# A nanobody against an archaeal archease, mutation by mutation

The target was an archease domain-containing protein from Archaea, possibly a single domain of the full protein. The binding site combined the end of a helix with neighboring loops, which presented both hydrophobic and charged side chains.

Target sequence: MTYRHLEHMTDAFIEVTGQTLEEAFETAGTAVVDTIFDIKSVEKKTVKKIEIKTRDLNNLLYSWLEEIIILTITDGFVGASFEVSIDKSQEYVLHATIHGEEIDFQKHHFKLEIKAPTFHLMEIKQEKPIVMRFLLDL

Starting nanobody (VHH): EVQLVESGGGVVQPGGSLRLSCAASGFTLSDHWMYWYRQAAGIERELIATILIGGKTWYVDSVKGRFTISRDNSENTMYLQMNSLRAEDTGLYYCARPVDGEEGAGYWGQGTLVTVSS

A model of the two together, with the target as the first chain:
């Protein structure tokens, strides 16, 4: 699984790929944190668990990205690794375990502030591989 | 237009206190991480304190326990209370709102000078 930044004038436009939807969502979490800090510097000291339920996949991705951003920006918890399971029946249900630690601006090498995800340019292609693109408002 | 204006610097003896202010205009201060940096002569700016959107704070080890960052959202103003000042705290103090890379993406004030001398 890989991710890359796409060209955009004012915001972070990110593309992720994965062999499964869960892998793509895990990679998206990694990409968000790595946009803000050097994720390689983040240790796995504590755990946060998340549950998200939405009716469609775009809202699931938006909510996932938003939760990671809120954890980082508001709560001061920065994730190092992301374990995601997604079940689909009448609705999408995402369960995640995020391993990380409290923010340290020197240790983690702050790069860039993110305000929020957007639905603008959001794209999820459930092909092989799965490709997701999303824009983060800076 | 985004502007940041620092004030409250001055000359103080070791062990003294100062309170710096950062008045923000053109944006809502509580919607962003806000930073205090300091710069001693001939040295690059050093990040010393941060206040997150939710109010959680972070300090570099050299000032932890002596400096307190806070904000007043009704006045759109951030503060740095500096206690137990030392000679090595002398420098130009900036409030900042960086966005992306330090070259042209961030917003900085003009700085306010703090001199700690006996």
């Amino acid at each position: 699984m890989t991710y890359r930044h796409l060209e955009h004038m004012t915001d972070a436009f990110i593309e992720v790929t994965g062999q499964t939807l869960e892998e793509a969502f895990e990679t998206a979490g990694t990409a968000v944190v790595d946009t803000i800090f050097d994720i390689k510097s983040v240790e796995k000291k504590t755990v946060k668990k998340i549950e998200i339920k939405t009716r469609d996949l775009n809202n699931l991705l938006y909510s996932w990205l938003e939760e990671i951003i809120i954890l980082t920006i508001t709560d001061g918890f920065v994730g190092a690794s992301f374990e995601v399971s997604i079940d689909k029946s009448q609705e999408y249900v995402l369960h995640a375990t995020i391993h990380g630690e409290e923010i340290d601006f020197q240790k983690h090498h702050f790069k860039l502030e993110i305000k929020a995800p957007t639905f603008h340019l959001m794209e999820i292609k459930q092909e092989k591989p799965i490709v997701m693109r999303f824009l983060l408002d800076l | 237009e985004v502007q940041l204006v620092e004030s409250g610097g001055g000359v103080v003896q070791p062990g003294g206190s100062l309170r710096l202010s950062c008045a923000a205009s053109g944006f809502t201060l509580s919607d962003h991480w806000m930073y205090w940096y300091r710069q001693a002569a001939g040295i690059e700016r050093e990040l010393i304190a941060t206040i997150l959107i939710g109010g959680k704070t972070w300090y570099v080890d050299s000032v932890k326990g002596r400096f307190t960052i806070s904000r007043d959202n009704s006045e759109n103003t951030m503060y740095l209370q500096m206690n137990s000042l030392r000679a090595e705290d002398t420098g130009l103090y900036y409030c900042a709102r960086p966005v992306d890379g330090e070259e042209g993406a961030g917003y900085w004030g003009q700085g306010t000078l703090v001199t700690v001398s006996s």

Residues are numbered sequentially along each chain, with no antibody numbering scheme. Every structure and every effect on binding described here was computed, and none was measured.

In the starting model, binder W33 in CDR1 lay against a hydrophobic patch formed by target I36, F37, I73, F105 and F110. Binder L47, T50, L52 and W58 gathered around target F105, while binder L52 and I53 met target I73. Each candidate was made from the baseline, meaning the best design so far, and compared with it.

## The hydrophobic patch and its surroundings

The first candidate, W33F/D100S/E102L, improved the modelled interface and became the baseline. Binder F33 kept the contacts with target I73, F105 and F110, although the tryptophan's hydrogen bond to the target I73 backbone was gone. In CDR3, neither acidic residue had made steady contact; now S100 brushed target F110, K111 and L112, while L102 stayed free. Binder H32 gained a hydrogen bond to target E113, and binder G101 paired its backbone with that of target K111. Shedding negative charge may have eased the approach to target E113, but no single mutation could be credited.

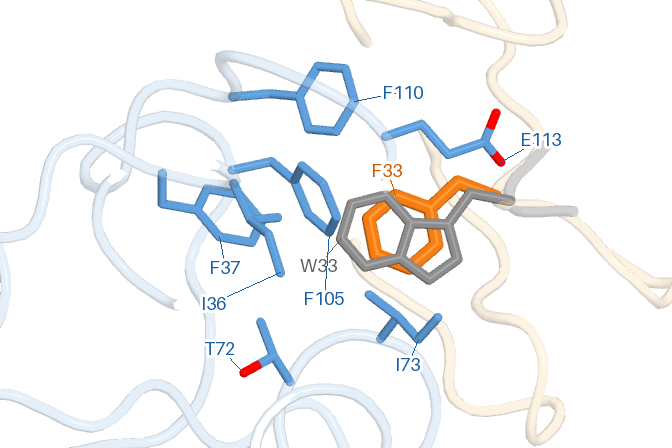
W33F beside target I73, F105, F110 and E113, with the old side chain in gray, the new one in orange and target residues in blue. Dashes in these pictures mark polar contacts in a single prediction; the description keeps to bonds found in a majority of the models.

L52T was predicted to weaken binding greatly and was discarded. Binder L52 had rested on target F105, and with threonine there the nanobody could not be placed reliably. A shorter, more polar side chain probably covered the aromatic ring less well.

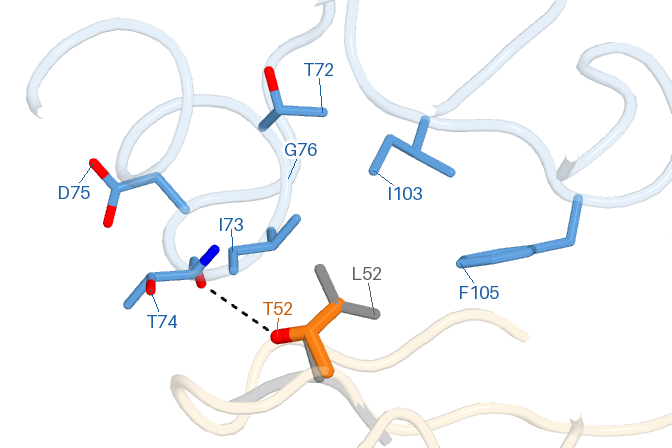
L52T with target T72 to G76, I103 and F105.

With I53P/G54V/V99M, the modelled interface deteriorated sharply, and the baseline stood. Binder I53 had leaned on target I73, binder G54 had grazed target T74, and binder V99 had shared a backbone hydrogen bond with target E113. No dependable arrangement emerged to show the new contacts. Proline and valine both restrict the backbone and may have distorted the CDR2 turn, though the methionine could also have contributed.

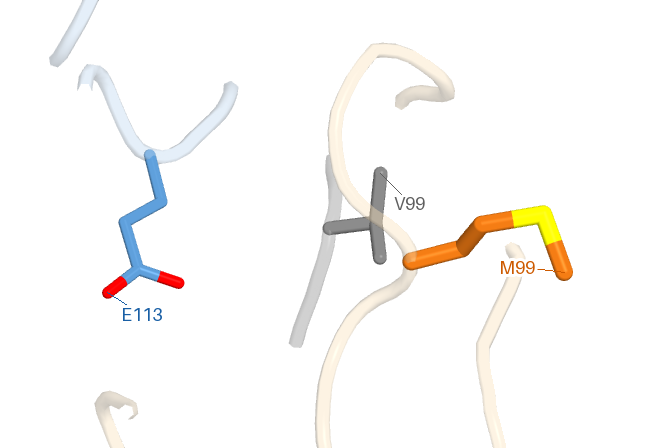
V99M next to target E113.

T50Y/R97Y/S100M was predicted to be strongly deleterious and was dropped. Binder T50 had sat against target F105, with binder R97 just reaching target E113 and binder S100 skimming target F110 to L112. The mutant's position on the target was uncertain. One plausible cause was crowding, since a tyrosine needs far more room beside target F105 than a threonine does.

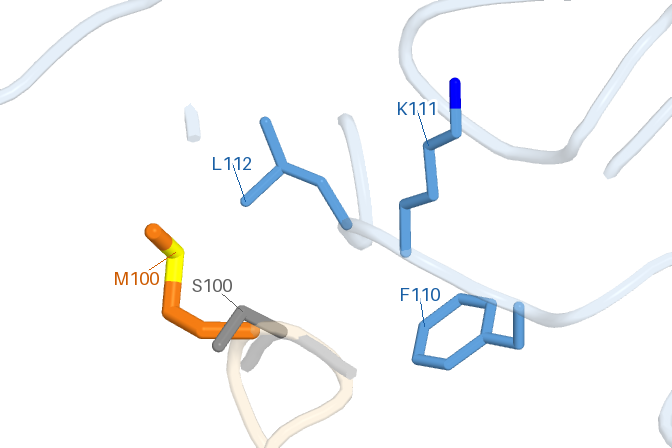
S100M alongside target F110, K111 and L112.

## CDR1 and CDR2 at the rim

H32D was expected to reduce affinity substantially, so the histidine stayed. Binder H32 had both touched and hydrogen-bonded to target E113, whereas the aspartate variant yielded no trustworthy complex. Histidine can donate a hydrogen bond to a carboxylate. Aspartate normally cannot, and its negative charge probably repelled the glutamate as well.

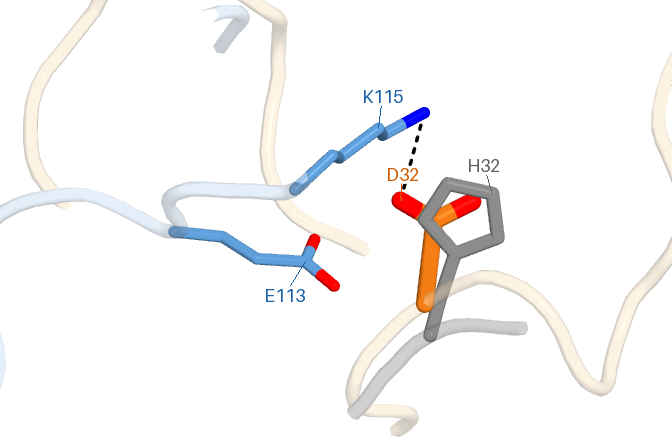
H32D near target E113 and K115.

For G54Q, the prediction was much weaker binding, and the baseline was kept. Binder G54 had made only glancing contact with target T74, yet its replacement left the binding mode unresolved. Such a light contact did not explain the loss. Glycine may have been needed for its small size or for backbone angles that other residues adopt poorly.

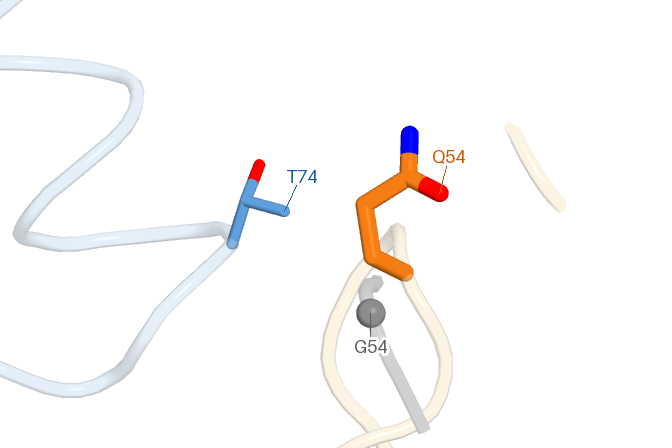
G54Q beside target T74.

H32N/L52T/P98A caused a large deterioration in the modelled interface and was rejected. Binder H32, L52 and P98 had contacted target E113, F105 and F110, respectively, and their replacements could not be located with confidence. Because L52T alone had already been very costly, this candidate said little about asparagine or alanine at the other positions.

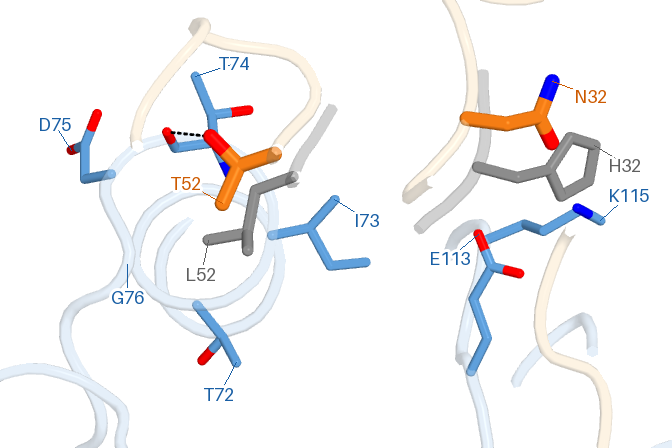
L52T and H32N with target T72 to G76, E113 and K115.

## Where CDR1 and CDR3 meet the target's F110 loop

F33R/S100E/G101L was expected to reduce affinity severely and went no further. Binder F33 had nestled among target I73, F105 and F110, while binder S100 and G101 had run along the target loop, the glycine bonding to the backbone of target K111. The variant found no convincing placement. Burying a charged arginine among hydrophobic groups is usually expensive, although the added charge and bulk in CDR3 could also have mattered.

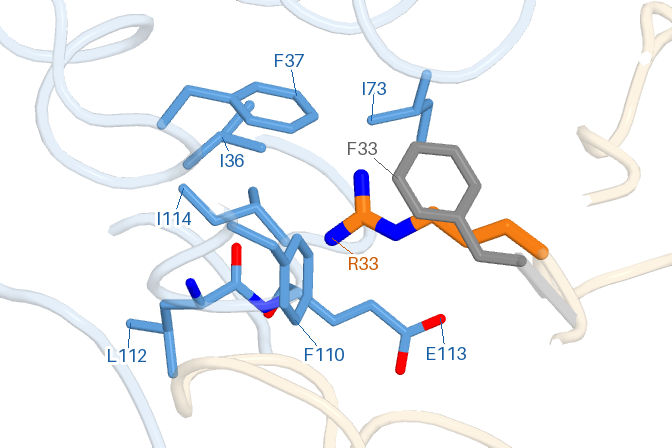
F33R laid onto the earlier design's pose, among target I36, F37, I73, F110 and L112 to I114.

S100A was predicted to be neutral, and serine was retained. Binder A100 brushed only target L112, where serine had also reached target F110 and K111. Binder V99 and G101 lost their backbone hydrogen bonds, and binder Y35 left target F105. In exchange, target E113 gained a hydrogen bond from the binder F33 backbone and a contact with binder P98, and binder E103 bonded to target H109. The gains and losses apparently balanced.

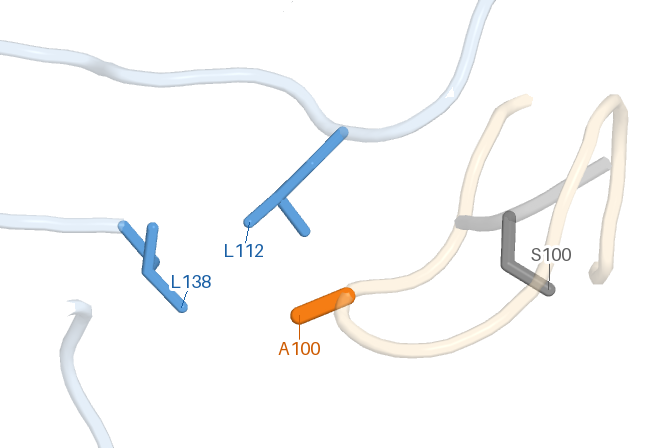
S100A with target L112 and L138, the old binder laid onto the new pose.

The modelled interface deteriorated markedly with F33L/T50F/R97N, leaving the baseline in place. The mutations altered binder F33 in the hydrophobic patch, binder T50 against target F105 and binder R97 near target E113, and no reliable complex resulted. Both candidates with an aromatic residue at binder position 50 fared badly, which suggested limited space there, but neither tested that change alone.

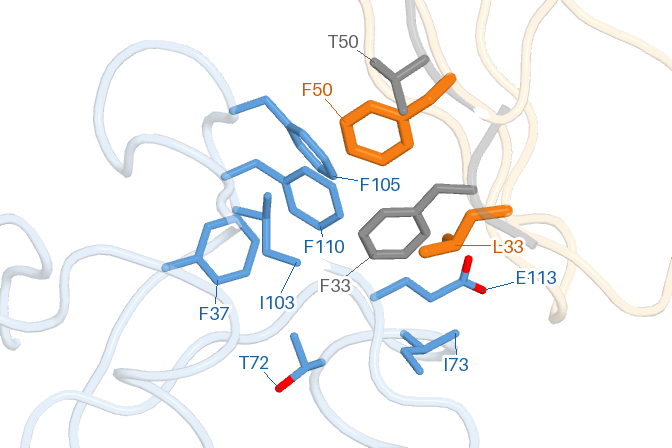
F33L and T50F among target F37, I73, I103, F105 and F110.

P98L left predicted binding essentially unchanged and was not adopted. Binder P98 had rested against target F110, whereas leucine only skimmed target F110 and E113. The binder F33 backbone gained a hydrogen bond to target E113, perhaps offsetting the looser fit.

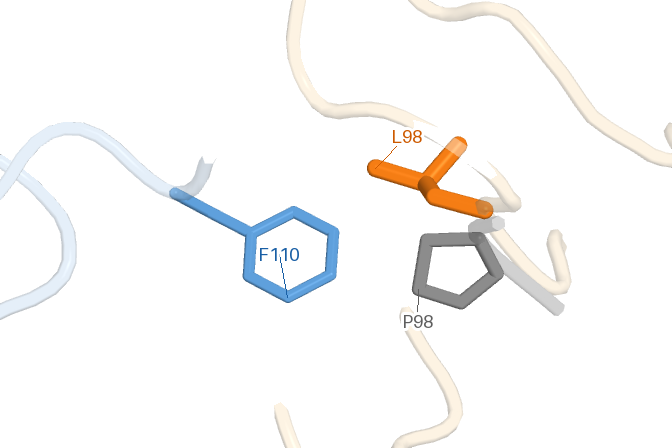
P98L beside target F110.

P98I was predicted to strengthen binding and entered the baseline. Like proline, binder I98 lay against target F110, and its neighbor R97 now formed a salt bridge with target E113. Leucine had brought no gain, so shape probably mattered more than hydrophobicity alone. Isoleucine branches close to the backbone, which may have preserved the contact with the ring while orienting the arginine toward its partner.

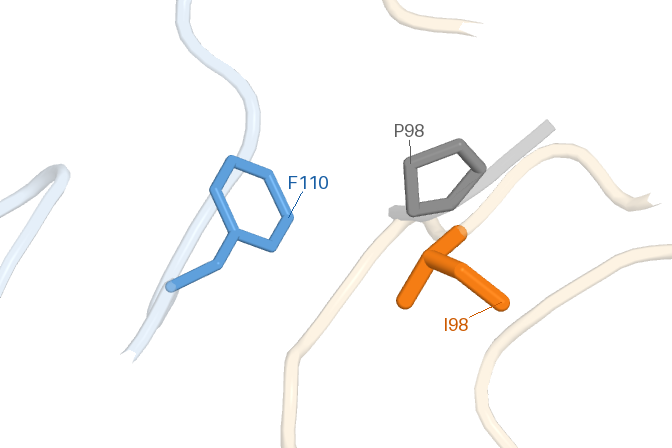
P98I beside target F110.

D31E had no appreciable effect on expected affinity, and the aspartate remained. Neither side chain at this CDR1 position made lasting contact with the target. Lengthening it while keeping its charge presumably changed little at the interface.

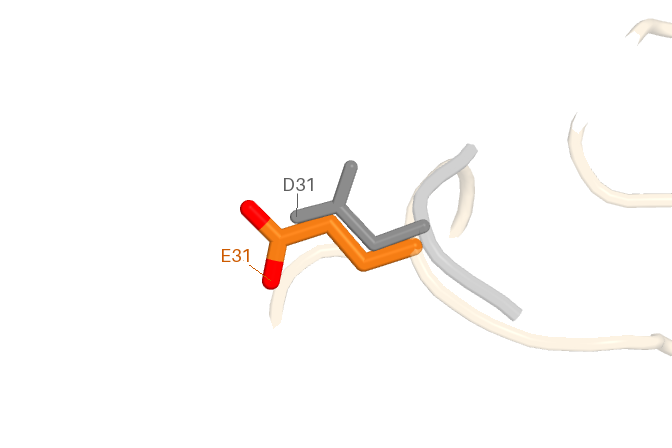
D31E, with no target residue close enough to be drawn.

G101A was predicted to be beneficial and was carried forward. Binder A101 preserved the backbone hydrogen bond with target K111 and added contact with target F110. The new methyl group seemed small enough to leave the backbone pairing intact while offering some nonpolar surface to the aromatic ring.

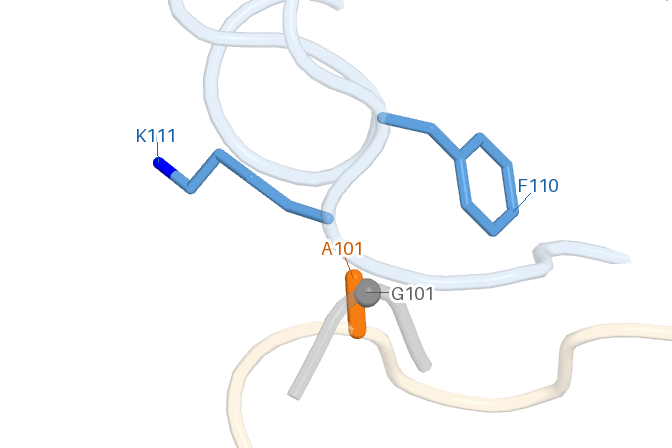
G101A with target F110 and K111.

The reversion I98P was expected to reduce affinity, so isoleucine stayed. Both residues contacted target F110, and the contacts alone did not explain the difference. The result did show that the predicted preference for isoleucine over proline persisted with alanine at binder position 101.

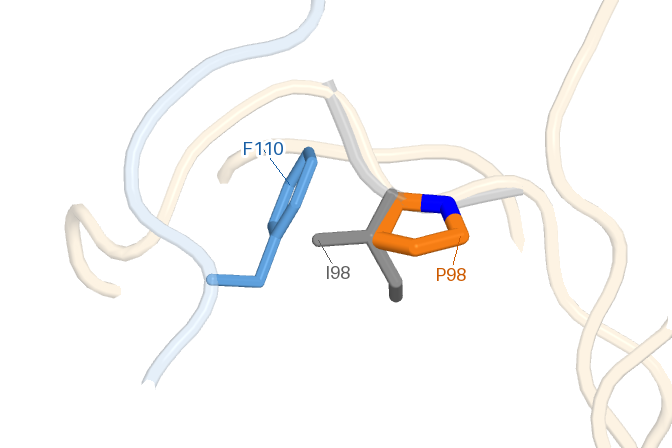
I98P beside target F110.

## The aromatic flank and the base of CDR3

Y35W/W58L/L102Q was predicted to weaken binding and was set aside. Binder W58 had spanned target D104, F105 and Q106 and hydrogen-bonded to the aspartate; leucine met target I103 and F105 and offered no such bond. Binder W35 added target F110 to the tyrosine's contact with target F105, and binder Q102 sat more firmly on target K111 than leucine had. However, binder F33 lost contact with target F37, and the salt bridge from binder R97 to target E113 disappeared. The losses apparently outweighed the new packing, though they could not be assigned to one mutation.

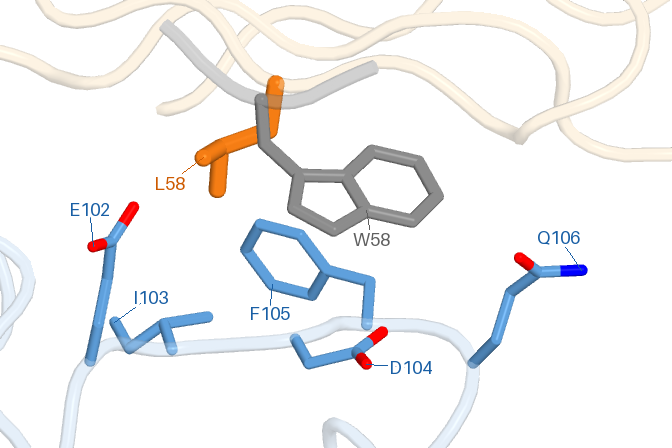
W58L alongside target E102, I103, D104, F105 and Q106.

With G106L, the modelled interface deteriorated, and glycine was kept. Neither residue at this binder position touched the target consistently, so direct contacts gave no explanation. The glycine may have helped CDR3 adopt its shape.

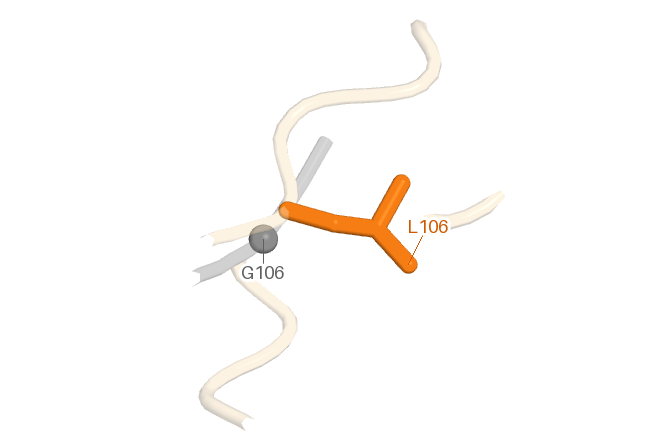
G106L, with no target residue near enough to be shown.

## The whole interface

The best design overall carried W33F/P98I/D100S/G101A/E102L. Its modelled interface was greatly improved over the starting one and was predicted with moderate confidence.

Final sequence: EVQLVESGGGVVQPGGSLRLSCAASGFTLSDHFMYWYRQAAGIERELIATILIGGKTWYVDSVKGRFTISRDNSENTMYLQMNSLRAEDTGLYYCARIVSALEGAGYWGQGTLVTVSS

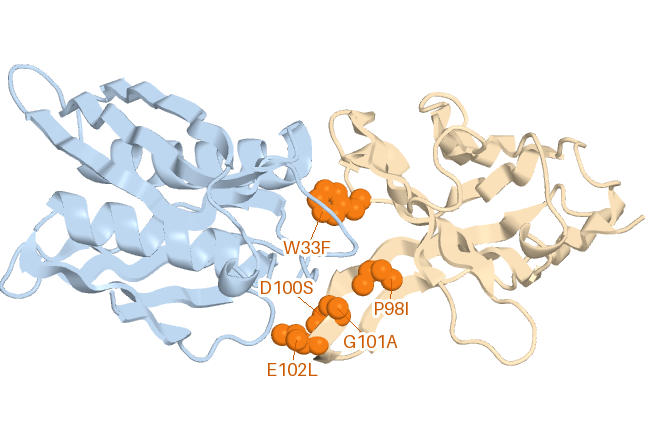
The final complex, with the target in pale blue, the binder in pale orange and the side chains that differ from the start as orange spheres.

The predictions favored a closely fitted hydrophobic surface over target F37, I73, F105 and F110. Binder F33 reached across this patch, and binder Y35, L47, T50, L52 and W58 surrounded target F105. Leucine at binder position 52 had direct support from a single mutation. The case for an aromatic ring at 33, a small residue at 50, isoleucine at 53 against target I73, and tryptophan at 58 rested on contacts and combined mutations.

Along the target loop from F110 to E113, the predictions favored compact nonpolar side chains together with polar pairing. Binder I98 and A101 met target F110, and the backbones of binder V99 and A101 bonded to those of target E113 and K111. Target E113 was also served by a hydrogen-bonding histidine at binder position 32 and a positive arginine at 97.

The predictions argued against aspartate at binder position 32, threonine at 52, and large replacements for the glycines at 54 and 106, even though those glycines made little or no contact. More tentatively, they disfavored charge at binder position 33 and aromatic bulk at 50.